A binder to this tail assembly chaperone has to settle on a largely helical surface where nonpolar side chains lie among acidic and basic ones. The chemical problem is to cover the former without burying the latter unpartnered. The binder here is a nanobody, and all structures and binding effects are predictions, drawn from computer models of the interface without any measurement.

Target sequence: MAAKNATPYVHIVEIEGVEKKINLKPFGSVPSGVIRRNRKNPEEGMWEIFEWGAVSEADLAVFDELPLTEVEDLFTAWQEAGQVTVGE

Starting nanobody: QVQLQESGGGLVQPGGSLRLSCAASGTTKPLLYMGWYRQAPGKERELVASILLSIFIKYAESVEGRFTISRDNVKNTLYLQMNSLKPEDTAMYYCRDDLRGSWGQGTQVTVSS

Co-folded model of the target and the binder:
Amino acid sequence: MAAKNATPYVHIVEIEGVEKKINLKPFGSVPSGVIRRNRKNPEEGMWEIFEWGAVSEADLAVFDELPLTEVEDLFTAWQEAGQVTVGE
Amino acid sequence: QVQLQESGGGLVQPGGSLRLSCAASGTTKPLLYMGWYRQAPGKERELVASILLSIFIKYAESVEGRFTISRDNVKNTLYLQMNSLKPEDTAMYYCRDDLRGSWGQGTQVTVSS
């Protein structure tokens, strides 16, 4: 069960030798409308989830520097911390 | 480089079931965006099912309700459970990393009485 409290998920990455943080709303709090609106557009859904979840513009700026494999790591860890299971 | 290997195809009678597997190697991390595609002789390759973030799941209309896509992040394996198979499901089935555009080699599914 996702908590109503907006305790952020904090993802830590290293970019060019510097530790940076990405603060995200709990994944389990993602609005069902984001999923419904993007059922036929998975990539747009992924971006809408992230834009919803980012606490500030600084979090988006760090995200924009991530290589693709680090983006996959971020989403995987974010989902696991939120314990969301869809389509299993 | 990530490599994809399908298995689980075969010959089955109409109404039967098969479970396809797609093992990913060359990475230890779950692949974010994966799909199953199929190609029957003389036809274009078509999407059967895709999964992104274990949230966005899409099925071709012709298979909805009969096929189920899923994945096991521990084994780094994508599955396609195919129930109530019909002759028109006969095709070579391919696994794809939809984010990178990488394909597996394919596994043949033949539904015939």
């Amino acid at each position: 069960m996702a908590a109503k409290n907006a305790t952020p998920y904090v993802h830590i990455v290293e970019i060019e030798g510097v530790e940076k943080k990405i603060n995200l709303k709990p994944f389990g709090s993602v609005p069902s409308g984001v999923i419904r609106r993007n059922r036929k557009n998975p990539e747009e859904g992924m971006w809408e989830i992230f834009e919803w979840g980012a606490v500030s513009e600084a979090d988006l700026a760090v995200f924009d520097e991530l290589p693709l494999t680090e983006v996959e790591d971020l989403f995987t860890a974010w989902q696991e911390a939120g314990q969301v299971t869809v389509g299993e | 480089q990530v490599q994809l290997q399908e298995s689980g195809g075969g010959l089955v009678q109409p109404g039967g079931s098969l479970r396809l597997s797609c093992a990913a190697s060359g990475t230890t991390k779950p692949l974010l965006y994966m799909g199953w595609y199929r190609q029957a002789p003389g036809k274009e390759r078509e999407l059967v099912a895709s999964i992104l973030l274990s949230i966005f799941i899409k099925y071709a209309e012709s298979v909805e309700g009969r096929f189920t896509i899923s994945r096991d992040n521990v084994k780094n394996t994508l599955y396609l459970q195919m129930n109530s198979l019909k002759p028109e499901d006969t095709a070579m089935y391919y696994c794809r990393d939809d984010l990178r555009g990488s394909w597996g080699q394919g596994t043949q599914v033949t539904v015939s009485s």

Residues are numbered sequentially along each chain, with no antibody scheme applied. Each step alters the baseline, the best design so far. Replacements are always in the binder, which at the outset has no reliably modelled position on the target.

In the presence of L99V, which shortens a nonpolar side chain in CDR3, predicted binding appears unaffected. Neither version docks convincingly, so there are no contacts to compare, and Leu99 stays.

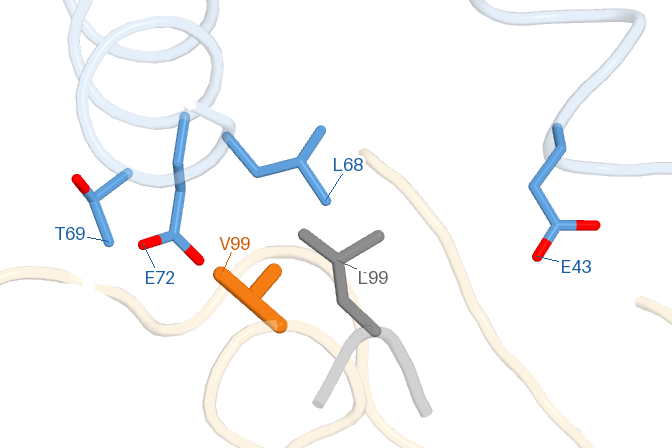
L99V near target Glu43, Leu68, Thr69 and Glu72, with the old side chain gray, the new one orange and target residues blue. In every panel, a dashed line is a polar contact in that particular model; a bond that most other predictions lack is treated as absent in the text.

For K29R+I57T, the computed direction of binding is neither up nor down. The pair preserves a positive charge in CDR1 and makes a CDR2 position more polar, but the complex remains ill defined and the baseline is unchanged.

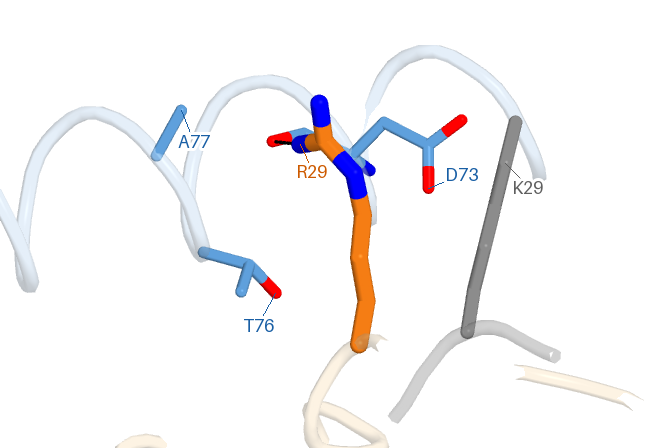
K29R beside target Asp73, Thr76 and Ala77.

Swap in F56A and the nanobody ends up a weaker predicted binder. Losing an aromatic ring from CDR2 may remove useful nonpolar surface, although neither model is certain enough to show where. Phe56 is kept.

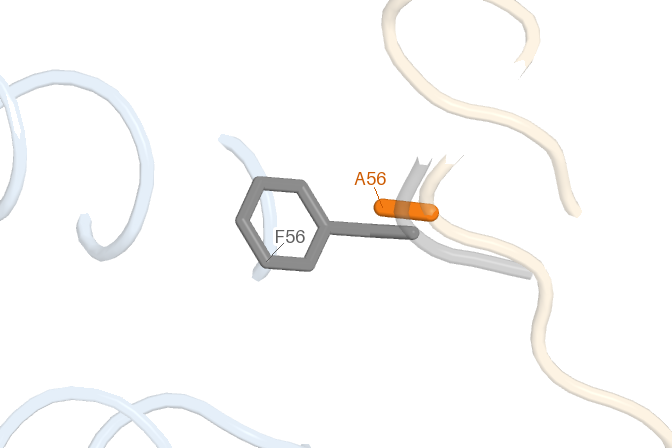
F56A, with the old binder laid onto the new pose and no target residue close enough to draw.

Predicted affinity after L53T stands level with the baseline. This smaller, polar CDR2 side chain leaves the placement unresolved and is not adopted.

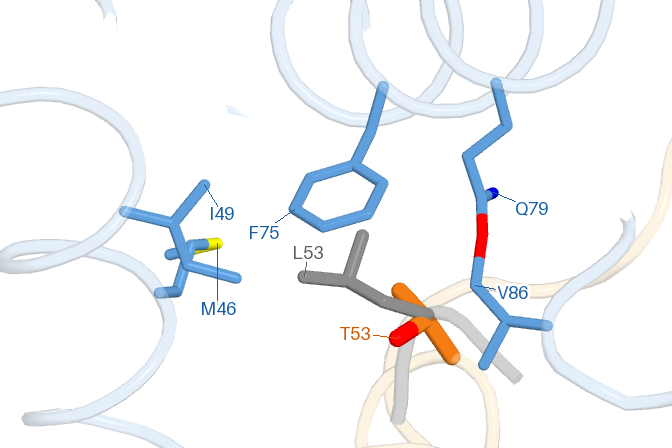
L53T near target Met46, Ile49, Phe75 and Gln79.

Modelled binding with K29S+K58E improves, and the pair enters the baseline. A well-defined complex now emerges, in which Ser29 of CDR1 hydrogen-bonds to target Asp73, while Glu58 of CDR2 makes no lasting contact. The short hydroxyl side chain plausibly suits that carboxylate, but the lower net charge may also matter, and the credit cannot be divided.

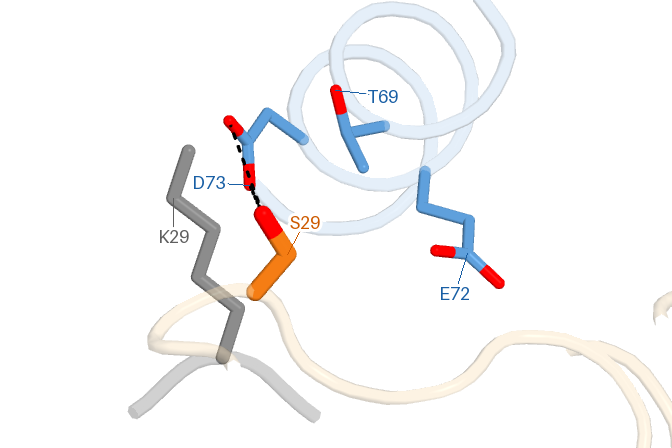
K29S beside target Thr69, Glu72 and Asp73.

In binding the target, L52A+S54G is expected to make the nanobody far inferior to the baseline. Within CDR2, Leu52 had rested against target Pro42 and Met46, whereas Ser54 had no regular partner. With both shortened, the binder loses its defined placement, and the pair is discarded.

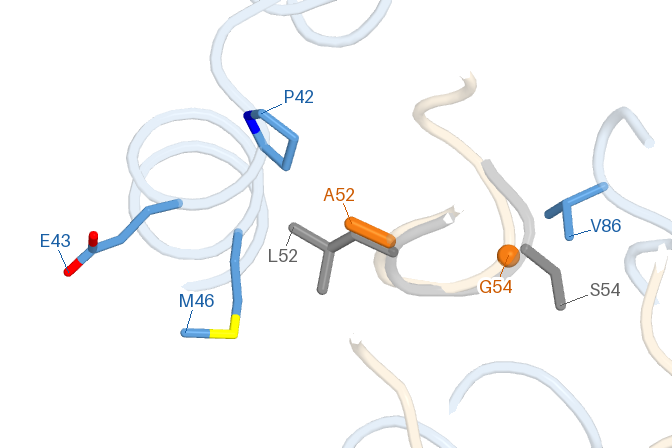
L52A+S54G with target Pro42, Glu43, Met46 and Val86.

In the presence of P30H+I55K, predicted binding appears greatly diminished. In the baseline, which stands, Pro30 of CDR1 lies against target Thr76 and Ile55 of CDR2 against Phe27 and Ile35. The variant no longer docks reliably. Losing proline's rigidity or bringing a charge to a nonpolar patch could each be responsible.

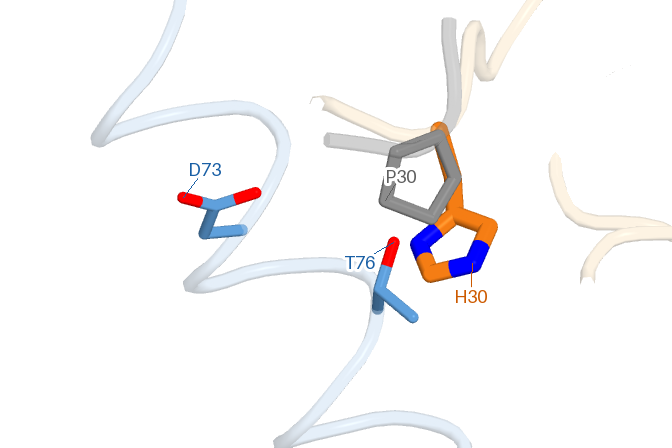
P30H next to target Asp73 and Thr76.

For L53I, computed binding shows no clear shift. Isoleucine retains leucine's contact with target Met46 and its backbone hydrogen bond to Gln79, but misses Phe75. Binder Tyr33 also leaves target Pro42, while binder Asp97 no longer sits near the like-charged target Glu72. These changes may offset one another, and Leu53 remains.

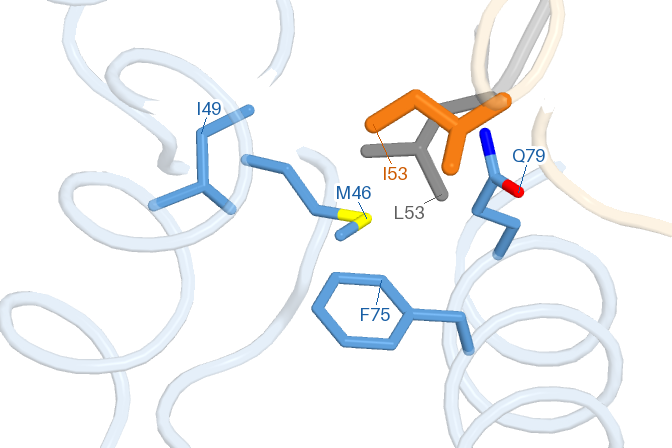
L53I among target Met46, Ile49, Phe75 and Gln79.

Swap in L52A alone and the nanobody ends up a stronger predicted binder, which becomes the baseline. Alanine still touches target Pro42 but gives up Met46, which binder Tyr33 now reaches, and binder Glu58 gains contact with Pro42. The smaller side chain seems to let its neighbours settle closer. The earlier loss with L52A+S54G therefore points to Gly54, alone or in combination, perhaps through added loop flexibility.

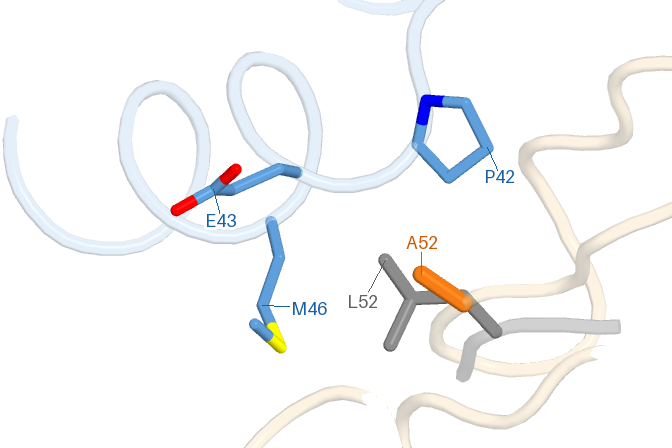
L52A facing target Pro42, Glu43 and Met46.

Predicted affinity after S50D+F56Y stands below the baseline, so both CDR2 replacements are dropped. Ser50 had grazed target Pro42, while Asp50 finds no steady partner. Phe56 had lain among target Ile35, Asn38, Pro42, Gly45 and Ile49. Tyrosine adds a hydrogen bond to the Ile35 backbone and a contact with Arg39, but leaves Gly45 and Ile49, and binder Ile55 parts from target Phe27. A displaced ring or an unpaired carboxylate could explain the decline.

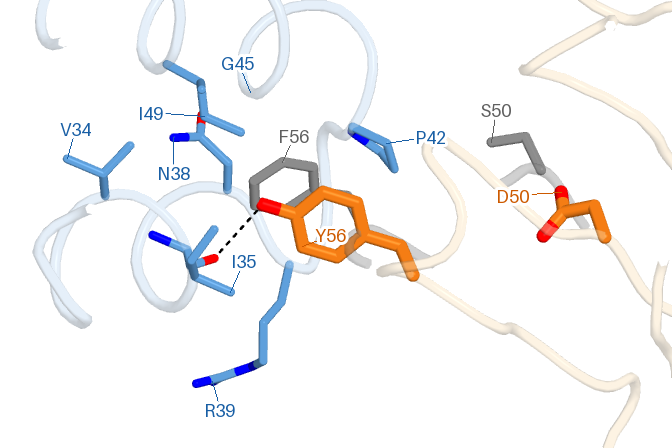
S50D+F56Y with target residues including Ile35, Asn38, Arg39, Pro42 and Ile49.

Modelled binding with S29L worsens sharply, and no dependable complex remains. Leucine cannot reproduce the serine's hydrogen bond to target Asp73 and would bring nonpolar bulk to an acidic spot. Ser29 is retained, now with direct support for its role.

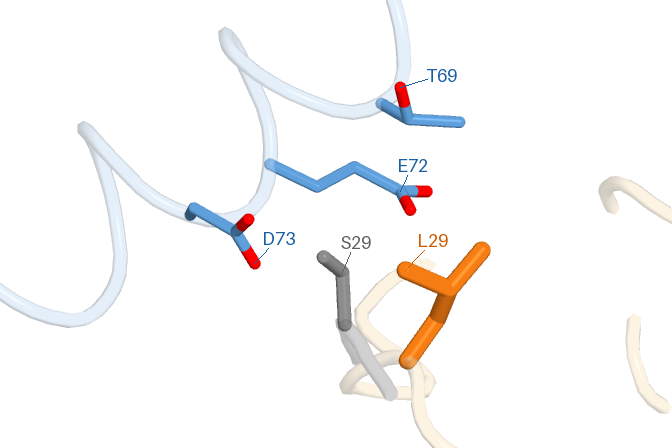
S29L beside target Thr69, Glu72 and Asp73.

In predicted binding, S50L leaves the nanobody inferior to the baseline. Leucine presses against target Pro42, which serine only brushed, but binder Tyr33 loses its own contact there. The added bulk seems to cost more than it supplies, and Ser50 stays.

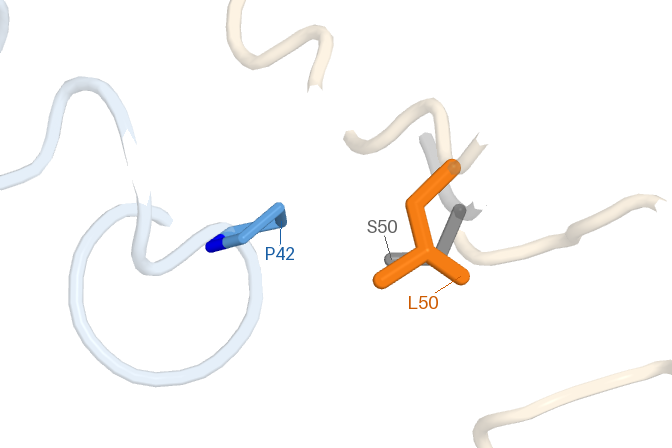
S50L next to target Pro42.

In the presence of I55L+R100Q, computed binding appears much diminished, and the docking becomes uncertain. Ile55 had touched target Phe27 and Ile35, while Arg100 of CDR3 lay against Leu68 and formed a salt bridge with Glu72. Neutral glutamine cannot supply that charge pair, though the altered branching at position 55 may also contribute. Neither is carried forward.

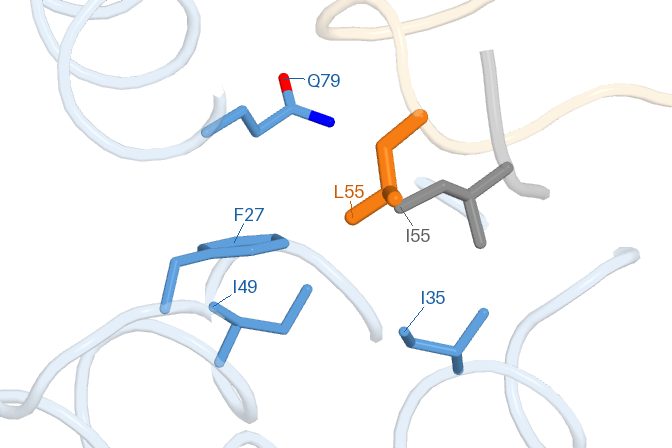
I55L near target Phe27, Ile35, Ile49 and Gln79.

For P30R+S50Y, the predicted direction is steeply downward. Large side chains replace compact ones that met target Thr76 and Pro42 respectively, and the binder has no settled position. Crowding at either site is a plausible cause, and the baseline stands.

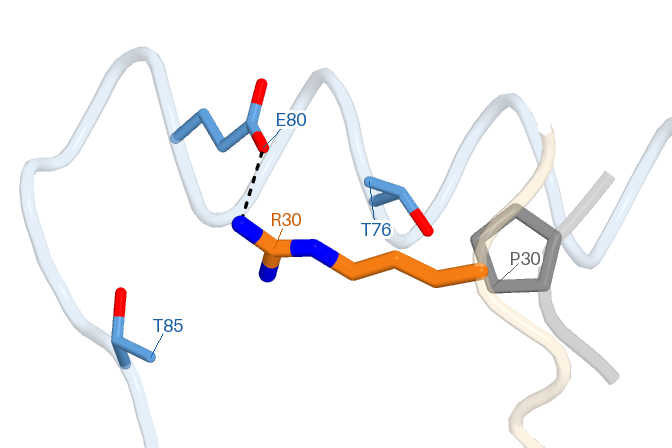
P30R near target Thr76, Glu80 and Thr85.

Swap in S54D+I57K and the nanobody ends up a much stronger predicted binder, which becomes the baseline. Asp54, like the serine, has no steady contact. Ile57 had only skimmed target Arg39, Lys40 and Pro42, whereas Lys57 forms a backbone-to-backbone hydrogen bond with Arg39. Binder Ser29, Leu32 and Leu53 gain contacts with target Glu72, Val71 and Ile49 respectively, while the Leu53 bond to Gln79, the Ile55 contact with Phe27 and the Leu99 contact with Glu72 lapse. As the new bond uses no side chain, the pair may act by reseating CDR2, with neither replacement separately accountable.

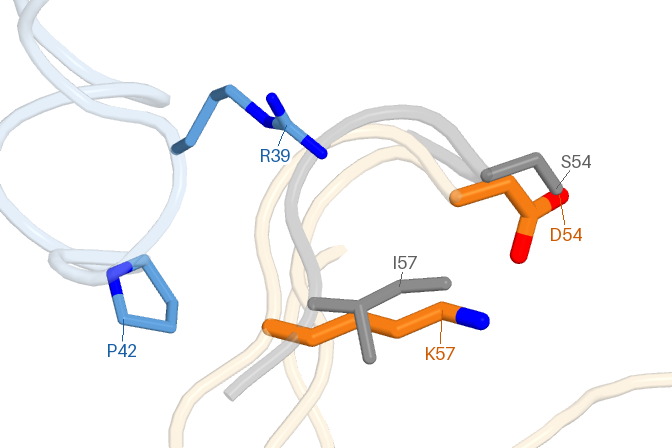
S54D+I57K with target Arg39 and Pro42.

Predicted affinity after Y33S+E58G stands below the baseline, which is kept. Tyr33 of CDR1 had spanned target Pro42, Glu43 and Met46, of which serine reaches only Met46. Glu58 had rested on Pro42, while glycine makes only glancing contact with it and Lys40. Both truncations thin the cover around Pro42, a likely source of the loss.

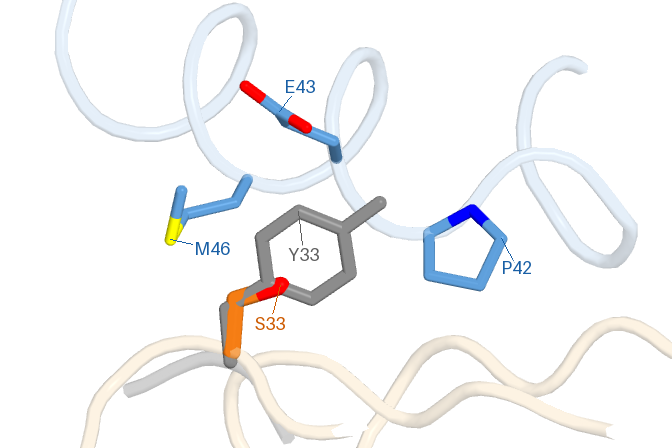
Y33S facing target Pro42, Glu43 and Met46.

Modelled binding with S50L, applied to this newer baseline, worsens greatly. Leucine now touches target Pro42 as lightly as serine does, and again binder Tyr33 loses that contact. Binder Ser29 and Leu53 also leave target Glu72 and Ile49. Backbone hydrogen bonds gained from binder Leu32 to Glu72 and Leu53 to Gln79, and a restored Ile55 contact with Phe27, apparently fail to compensate. Ser50 is retained.

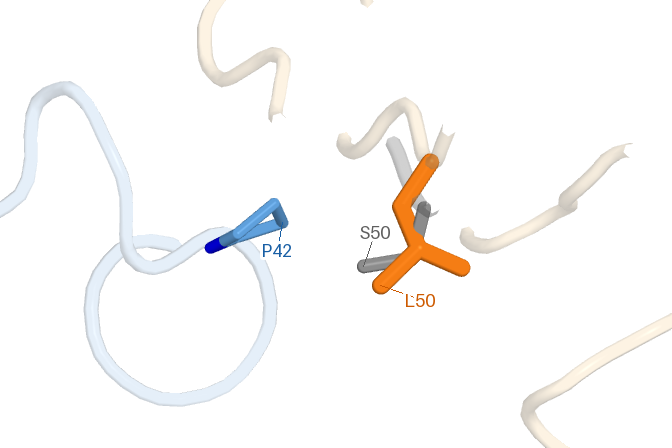
S50L beside target Pro42.

The best design overall carries K29S+L52A+S54D+I57K+K58E, and is predicted to bind far better than the start, through a confidently modelled interface.

Final nanobody: QVQLQESGGGLVQPGGSLRLSCAASGTTSPLLYMGWYRQAPGKERELVASIALDIFKEYAESVEGRFTISRDNVKNTLYLQMNSLKPEDTAMYYCRDDLRGSWGQGTQVTVSS

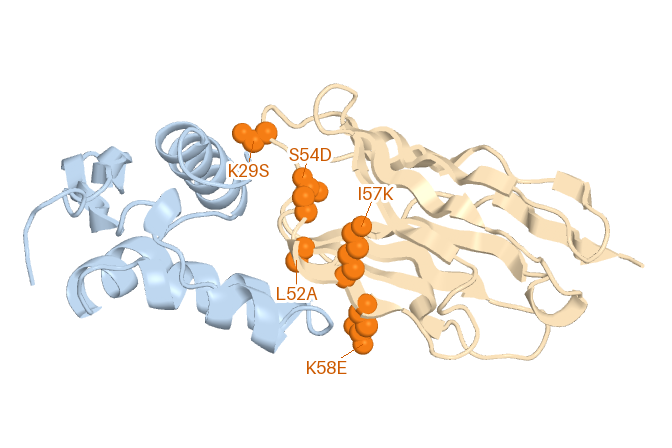
The final complex, with the target pale blue, the binder pale orange and side chains that differ from the start as orange spheres.

The predictions favor nonpolar cover for the target surface around Ile35, Pro42, Met46, Ile49 and Phe75. The binder supplies this through aromatic rings at Tyr33 and Phe56 and aliphatic side chains at Leu32, Leu53 and Ile55, with Leu99 reaching target Met46, Trp47 and Leu68. Close to target Pro42, small side chains are preferred, namely binder Ser50 and Ala52, apparently leaving room for Tyr33.

Around this core, the models favor polar partners: binder Ser29 for target Asp73, binder Arg100 for target Glu72, and framework Glu64 for target Lys40, although that salt bridge is never varied. They also favor Asp54 together with Lys57, whose backbone pairs with target Arg39. Bulk at binder position 50, leucine at 29 and removal of the ring at 56 are to be avoided. Glycine at 54, loss of Pro30, Tyr33 or Arg100, and replacement of Ile55 are also suspect, though each is tested only alongside another change.